Target, a GFA family protein from an unclassified Hyphomicrobium: MADAFASGGCLCGEVTFTAAAPPIVMSQCHCTDCQRVSGGGHLSVARFKRDDIAIKGQPKTHAIRADSGNVITRHFCPTCGSRLFSETTGRPGIIGVMAGAFDDNSWFQPEMIIFKRSQPLWDITTCDVPGYQTLPPPI

Starting design, an 88-residue minibinder: MSVLEQAKQALRDLIRDLERDFPELAGILRRILSEVRAGEYERALPWNFKFLYEARAKMSAREYAAIWPRTMRIYRLLWELIKRARAQ

Backbone model:
Amino acid sequence: MADAFASGGCLCGEVTFTAAAPPIVMSQCHCTDCQRVSGGGHLSVARFKRDDIAIKGQPKTHAIRADSGNVITRHFCPTCGSRLFSETTGRPGIIGVMAGAFDDNSWFQPEMIIFKRSQPLWDITTCDVPGYQTLPPPI
Amino acid sequence: MSVLEQAKQALRDLIRDLERDFPELAGILRRILSEVRAGEYERALPWNFKFLYEARAKMSAREYAAIWPRTMRIYRLLWELIKRARAQ
């Protein structure tokens, strides 16, 4: 019985998950798609190796082709609507998990804030971390 | 110890611990350390994120979890150096 790093699920409990290892990256995104998905001014996401996330239940998906040609697939509970996961063909083998979906998210500490050019003035964030107008520069 | 010396020591320690079994990961950390030694803290940060992706890709879940607190400390030291450099 190995302890999971974290666990979580949707509001109604029909979809649950565990994370076997810590996240790779934690971020907040203010792009307009993330605003629509979250219903707020940003989306807070922890990215994991996909194999570290074990899902129980039947999330529904919605996929959008981005301008880059990558397909972004978002997972949500079909009963309660909770937004849970995101995947992109641009980062194979990586899954984003909504920070709010964890049972205990006290370990969540954003390491960057992206798409600041779209940050609404009313969405005040206090994280003392690097911020980017769009995306961090590539290596 | 100063923030700079703490950052260099944390990087050297992690390089030492990883270089035998994960030489490619140690190589990324050496690039980060080189930028830190040159005072190029902003340039070090993208390499730090590359390290994190490569580490979980190459290491098992247990190996990654064991170093994760050290990676978080290195990240915070780098950000502190960047902030101090921006303040002049």

The binder meets the target with its third and fourth helices. The site includes the target's strand residues I24, V25, M26, I94 and M112, the loop prolines P22, P23 and P130, and I139 near the chain's end, along with charged residues such as K49, D52, E111 and D128. All structures and effects described here come from computation, not from experiment. Each candidate is made from the current lead, initially the starting design, and compared with it.

## Candidate 1

Q: What is the effect of W79R, in the binder's helix 4?

A: The predicted effect is strongly negative. W79 lies against the target's D128, V129 and P130 and hydrogen-bonds to D128, including its backbone. With arginine, no reliable binding arrangement emerges. Although arginine could in principle pair with the aspartate, it probably cannot replace the broad, rigid ring that covers this loop.

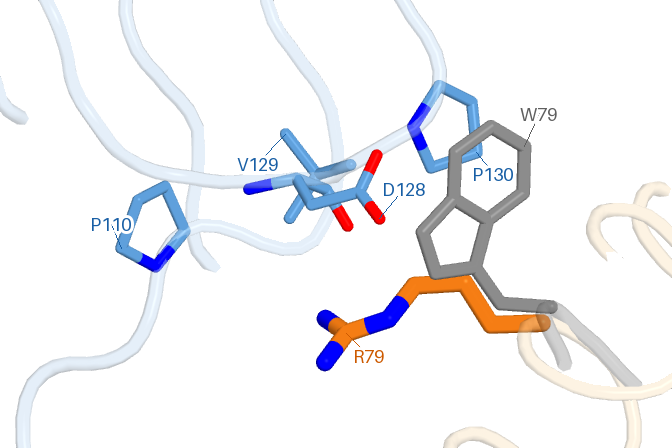
W79R near the target's D128, V129 and P130, with the old side chain gray, the new one orange and target residues blue. Only one of the repeated predictions is pictured each time, with dashes for its possible hydrogen bonds; some don't hold up in repeat predictions, and the text doesn't count them.

## Candidate 2

Q: How does the design respond to L45F+A61S, in helices 3 and 4?

A: Predicted affinity decreases. Phenylalanine rests on the target's P130 just as leucine does, and serine, like alanine, only grazes the target's A20 and A21. Nearby, the binder's L52 gains contact with target I24, while its Y53 loses target V25. The helix may sit a little differently, but neither replacement can be blamed alone.

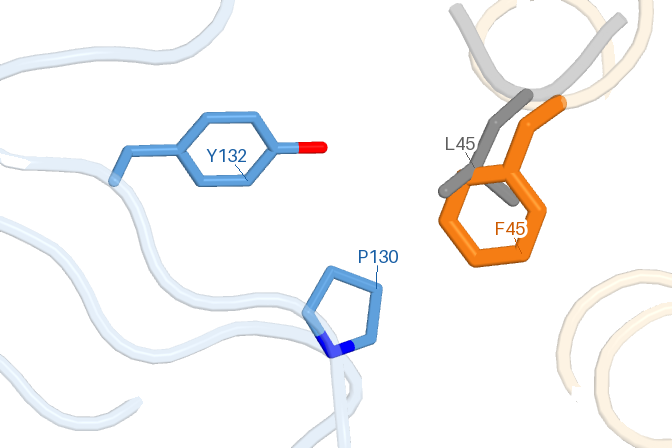
L45F beside the target's P130 and Y132.

## Candidate 3

Q: What happens with K50L, in helix 3?

A: Predicted affinity is essentially unchanged, and the starting design remains the current lead. Both side chains lean on the target's I139, suggesting that lysine's carbon chain serves as well as leucine here. A hydrogen bond from binder R76 to target Q109 disappears at no evident net cost.

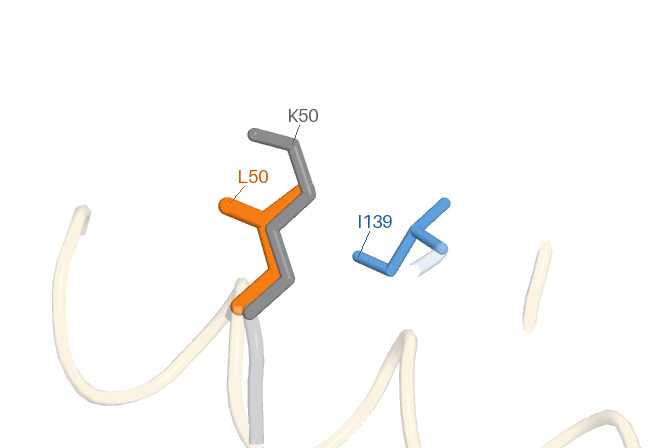
K50L next to the target's I139.

## Candidate 4

Q: How does Y53W+Y64K, in helices 3 and 4, compare with the current lead?

A: The pair is computed to be highly unfavorable. In the current lead, Y53 sits on the target's I24, V25 and I94, while Y64 covers target P22 and hydrogen-bonds to the backbone of P23. The candidate cannot be placed on the target with confidence. Tryptophan may be too bulky, or lysine a poor partner for proline, but the two effects cannot be separated.

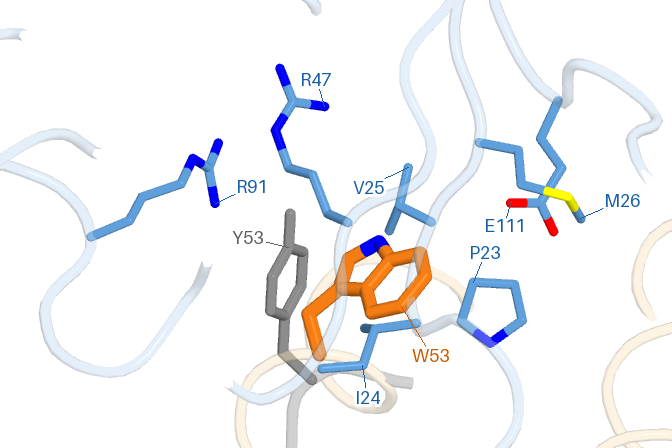
Y53W laid onto the earlier design's pose, among target residues including I24, V25, R47 and R91.

## Candidate 5

Q: What is the effect of F49L+Y64F, in helices 3 and 4?

A: Predicted affinity increases, and this candidate becomes the current lead. At binder position 49, phenylalanine touches the target's E111 and M112, whereas leucine touches V25 and M112, exchanging a charged neighbor for a nonpolar one. At position 64, phenylalanine gives up the hydrogen bond to target P23, keeps P22 and adds I24. Both changes plausibly improve hydrophobic matching, though their separate shares are unknown.

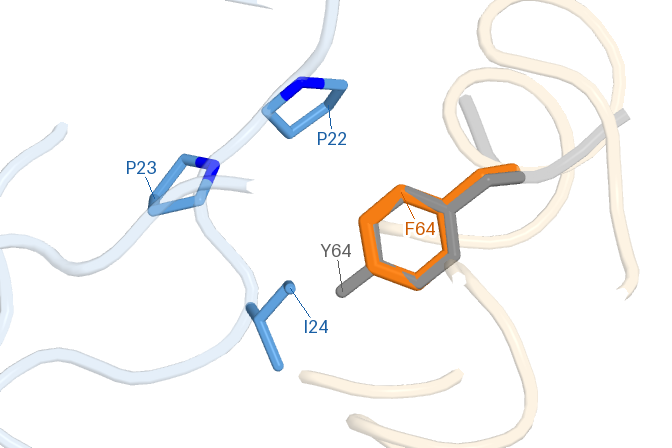
Y64F with the target's P22, P23 and I24.

## Candidate 6

Q: How does the design fare with L52Y+Y53W, at adjacent positions in helix 3?

A: Predicted affinity decreases sharply. The binder's L52 only brushes the target's I24 and E111, while tyrosine presses against both and against V25. Tryptophan keeps the contacts of Y53 with target I24, V25 and I94 and adds R91. These added contacts do not explain the decline, although two enlarged neighbors might crowd the strand.

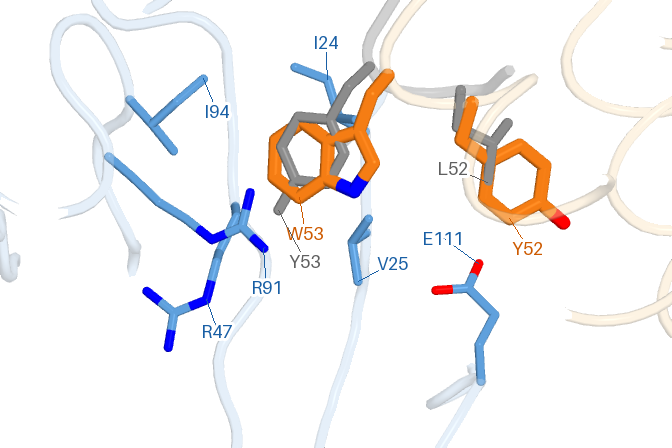
L52Y+Y53W facing the target's I24, V25, R91, I94 and E111.

## Candidate 7

Q: What does K50Y, in helix 3, do?

A: The predicted effect is neutral, so the current lead keeps its lysine. Tyrosine contacts the target's I139, as lysine and leucine do. With charged, aliphatic and aromatic side chains performing alike, this position appears tolerant.

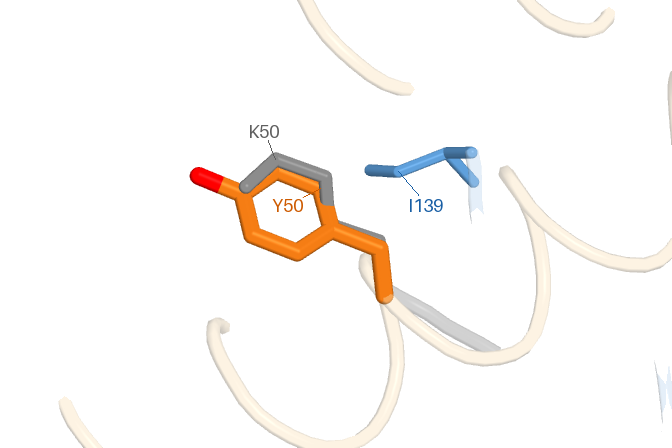
K50Y alongside the target's I139.

## Candidate 8

Q: What follows from W68I, in helix 4?

A: This replacement is computed to be very unfavorable. W68 spans the target's F5, P22, P23 and M26 and hydrogen-bonds to the backbone of P23. The isoleucine candidate yields no trustworthy model of the complex. Being hydrophobic is apparently not enough, since isoleucine has neither tryptophan's reach nor its ring NH.

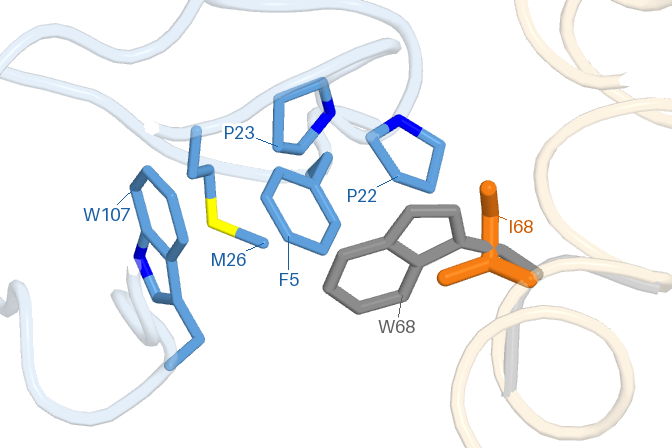
W68I laid onto the earlier design's pose, near the target's F5, P22, P23, M26 and W107.

## Candidate 9

Q: How does P46K, in helix 3, affect the design?

A: The predicted effect is negative. Proline sits against the target's I139, whereas lysine touches P137 instead and finds no charged partner. The compact ring probably suits the isoleucine better, and it may also help shape this part of the binder's backbone.

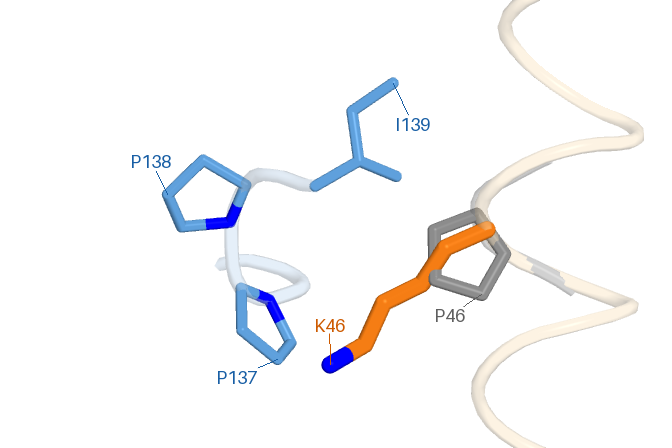
P46K near the target's P137, P138 and I139.

## Candidate 10

Q: What is the outcome of L45V+Y53L, both in helix 3?

A: Predicted affinity decreases. Valine loses the contact that L45 makes with the target's P130 and merely skims Y132. Leucine at position 53 keeps target I24 but no longer reaches V25 or I94. The binder's W79 also loses a hydrogen bond to target D128. Both smaller side chains leave nonpolar surface uncovered, so either or both could be responsible.

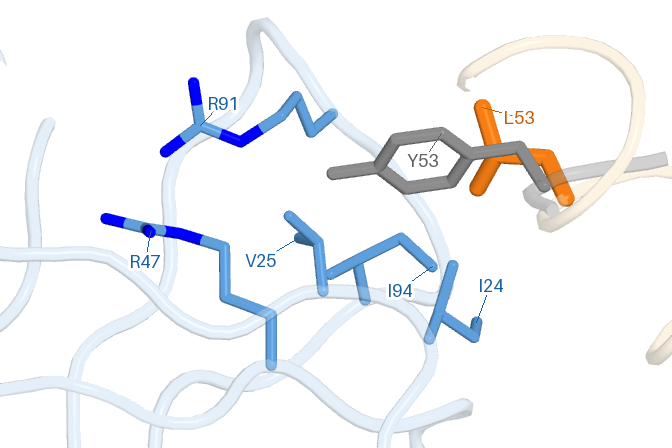
Y53L opposite the target's I24, V25 and I94.

## Candidate 11

Q: How does Y53A, in helix 3, compare with the current lead?

A: The predicted effect is negative and large. Where tyrosine covers the target's I24, V25 and I94, alanine scarcely reaches I24, and the binder's L49 loses contact with target V25 as well. This single replacement points to Y53 as an anchor, probably because its ring fills the space over these nonpolar residues.

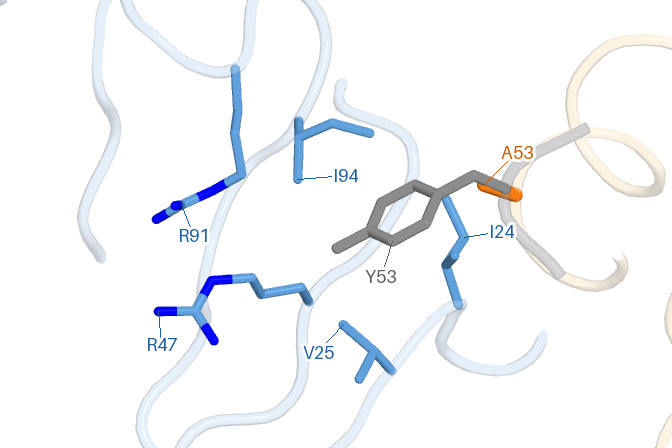
Y53A with the target's I24, V25, R47, R91 and I94.

## Candidate 12

Q: What is the effect of R56Q, in helix 3?

A: Predicted affinity decreases greatly. R56 lies along the target's I24 and K49 and forms a salt bridge with target D52. Glutamine keeps I24, and the residue's backbone hydrogen-bonds to K49, while binder Y53 picks up target R91. The salt bridge is gone, however, and it seems to matter more than relieving the like-charge encounter with K49.

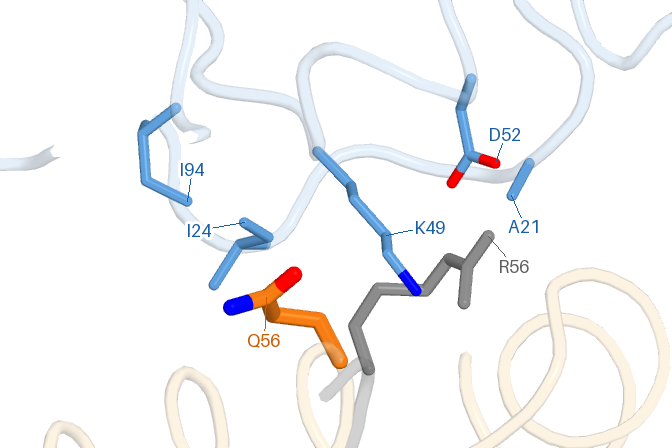
R56Q among the target's I24, K49 and D52.

## Candidate 13

Q: What happens with R56N at the same position?

A: This is computed to be unfavorable, though less so than glutamine. Asparagine retains arginine's packing with the target's I24 and K49 and gains the backbone hydrogen bond to K49, while binder F64 loses target I24. Both amides lack the salt bridge to target D52, a likely common cause. The retained K49 packing may soften the loss here.

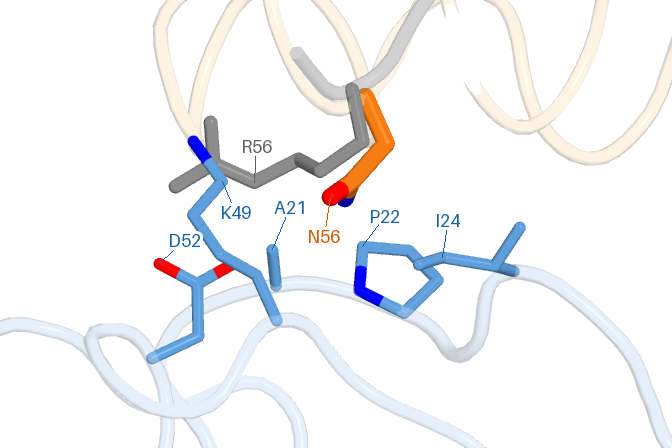
R56N beside the target's I24, K49 and D52.

## Candidate 14

Q: How does the design respond to Y75F, in helix 4?

A: The predicted effect is positive, and the replacement is carried forward. Y75 contacts the target's E111 and P130 and hydrogen-bonds to the E111 backbone. Phenylalanine loses that bond but keeps both neighbors and adds V129, while binder Y53 gains contact with target R91. Without its hydroxyl, the ring may settle more comfortably against the nonpolar loop residues.

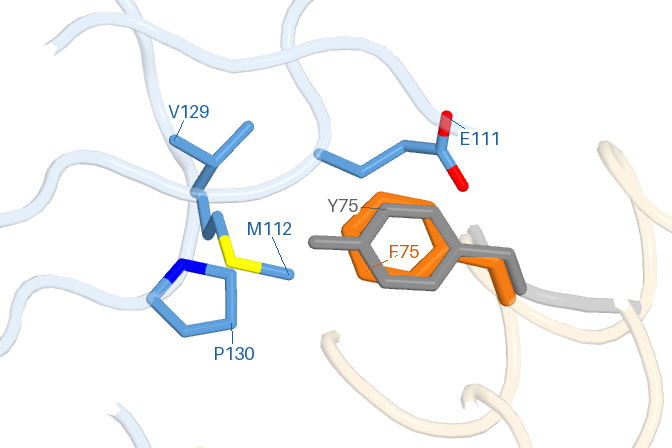
Y75F with the target's E111, M112, V129 and P130.

## Candidate 15

Q: What does L52K, in helix 3, do?

A: It is computed to be favorable and gives a new current lead. Leucine hardly engages the target's I24 and E111. Lysine lies against I24, hydrogen-bonds to its backbone and forms a salt bridge with E111. A flexible carbon chain with a positive tip appears well matched to a spot that offers nonpolar surface, a backbone acceptor and an acid.

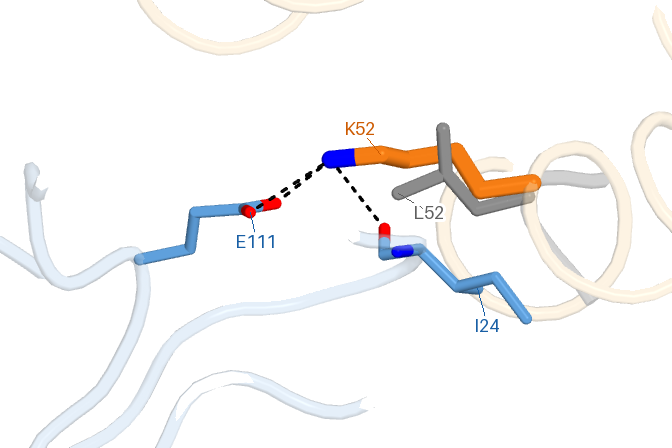
L52K near the target's I24 and E111.

## Candidate 16

Q: How does K52H+F64V, in helices 3 and 4, compare with the current lead?

A: Predicted affinity decreases steeply. Histidine preserves lysine's packing and backbone hydrogen bond with the target's I24 but loses the salt bridge to E111. F64 covers target P22, P23 and I24, whereas valine only grazes P22. A new hydrogen bond from binder Y53 to target R47 does not compensate. The lost charge pair and the lost ring may both contribute.

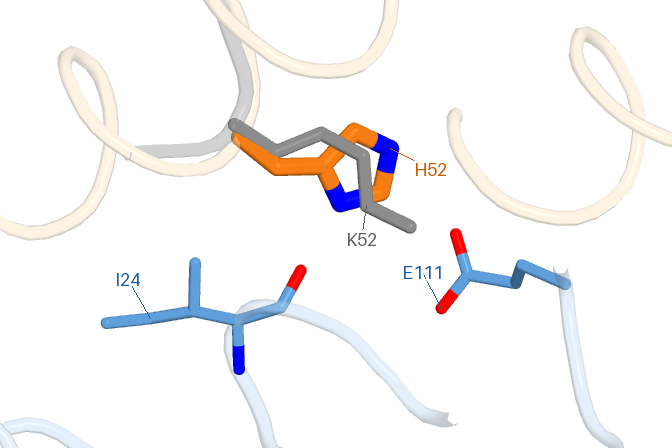
K52H next to the target's I24 and E111.

## What this target wants

The best design overall is candidate 15, which carries F49L+L52K+Y64F+Y75F. It has a confidently modelled interface and much higher predicted affinity than the starting design.

Final design: MSVLEQAKQALRDLIRDLERDFPELAGILRRILSEVRAGEYERALPWNLKFKYEARAKMSAREFAAIWPRTMRIFRLLWELIKRARAQ

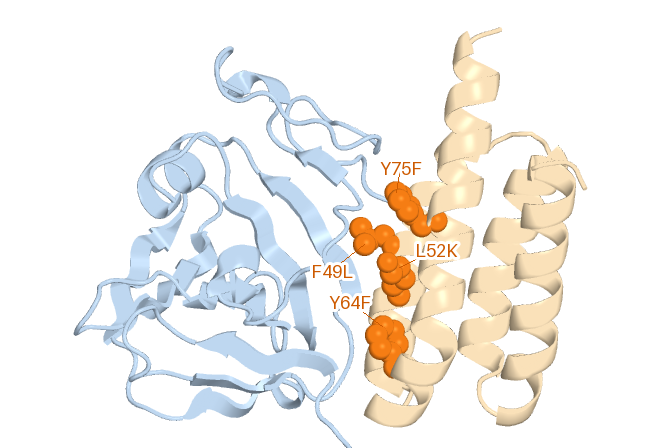
The final complex, with the target pale blue, the binder pale orange and side chains that differ from the start shown as orange spheres.

The predictions favor a binder anchored by aromatic rings: Y53 on the target's I24, V25 and I94, W68 on its F5, P22, P23 and M26, and W79 on its loop from D128 to P130. Around these, they favor nonpolar packing from F75 and from L49 and F64, the latter two tested together, even at the cost of tyrosine hydrogen bonds. They also favor long, positive side chains at binder positions 52 and 56, with lysine reaching target E111 and arginine reaching target D52.

Position 50 accepts varied side chains, while P46 is better kept than changed to lysine, and neither candidate that replaces L45 improves. The predictions argue against shrinking the aromatic anchors, trading W79 for arginine or neutralizing R56. Added bulk also calls for caution, since both candidates with tryptophan at position 53 fare far worse, though each carries a second replacement.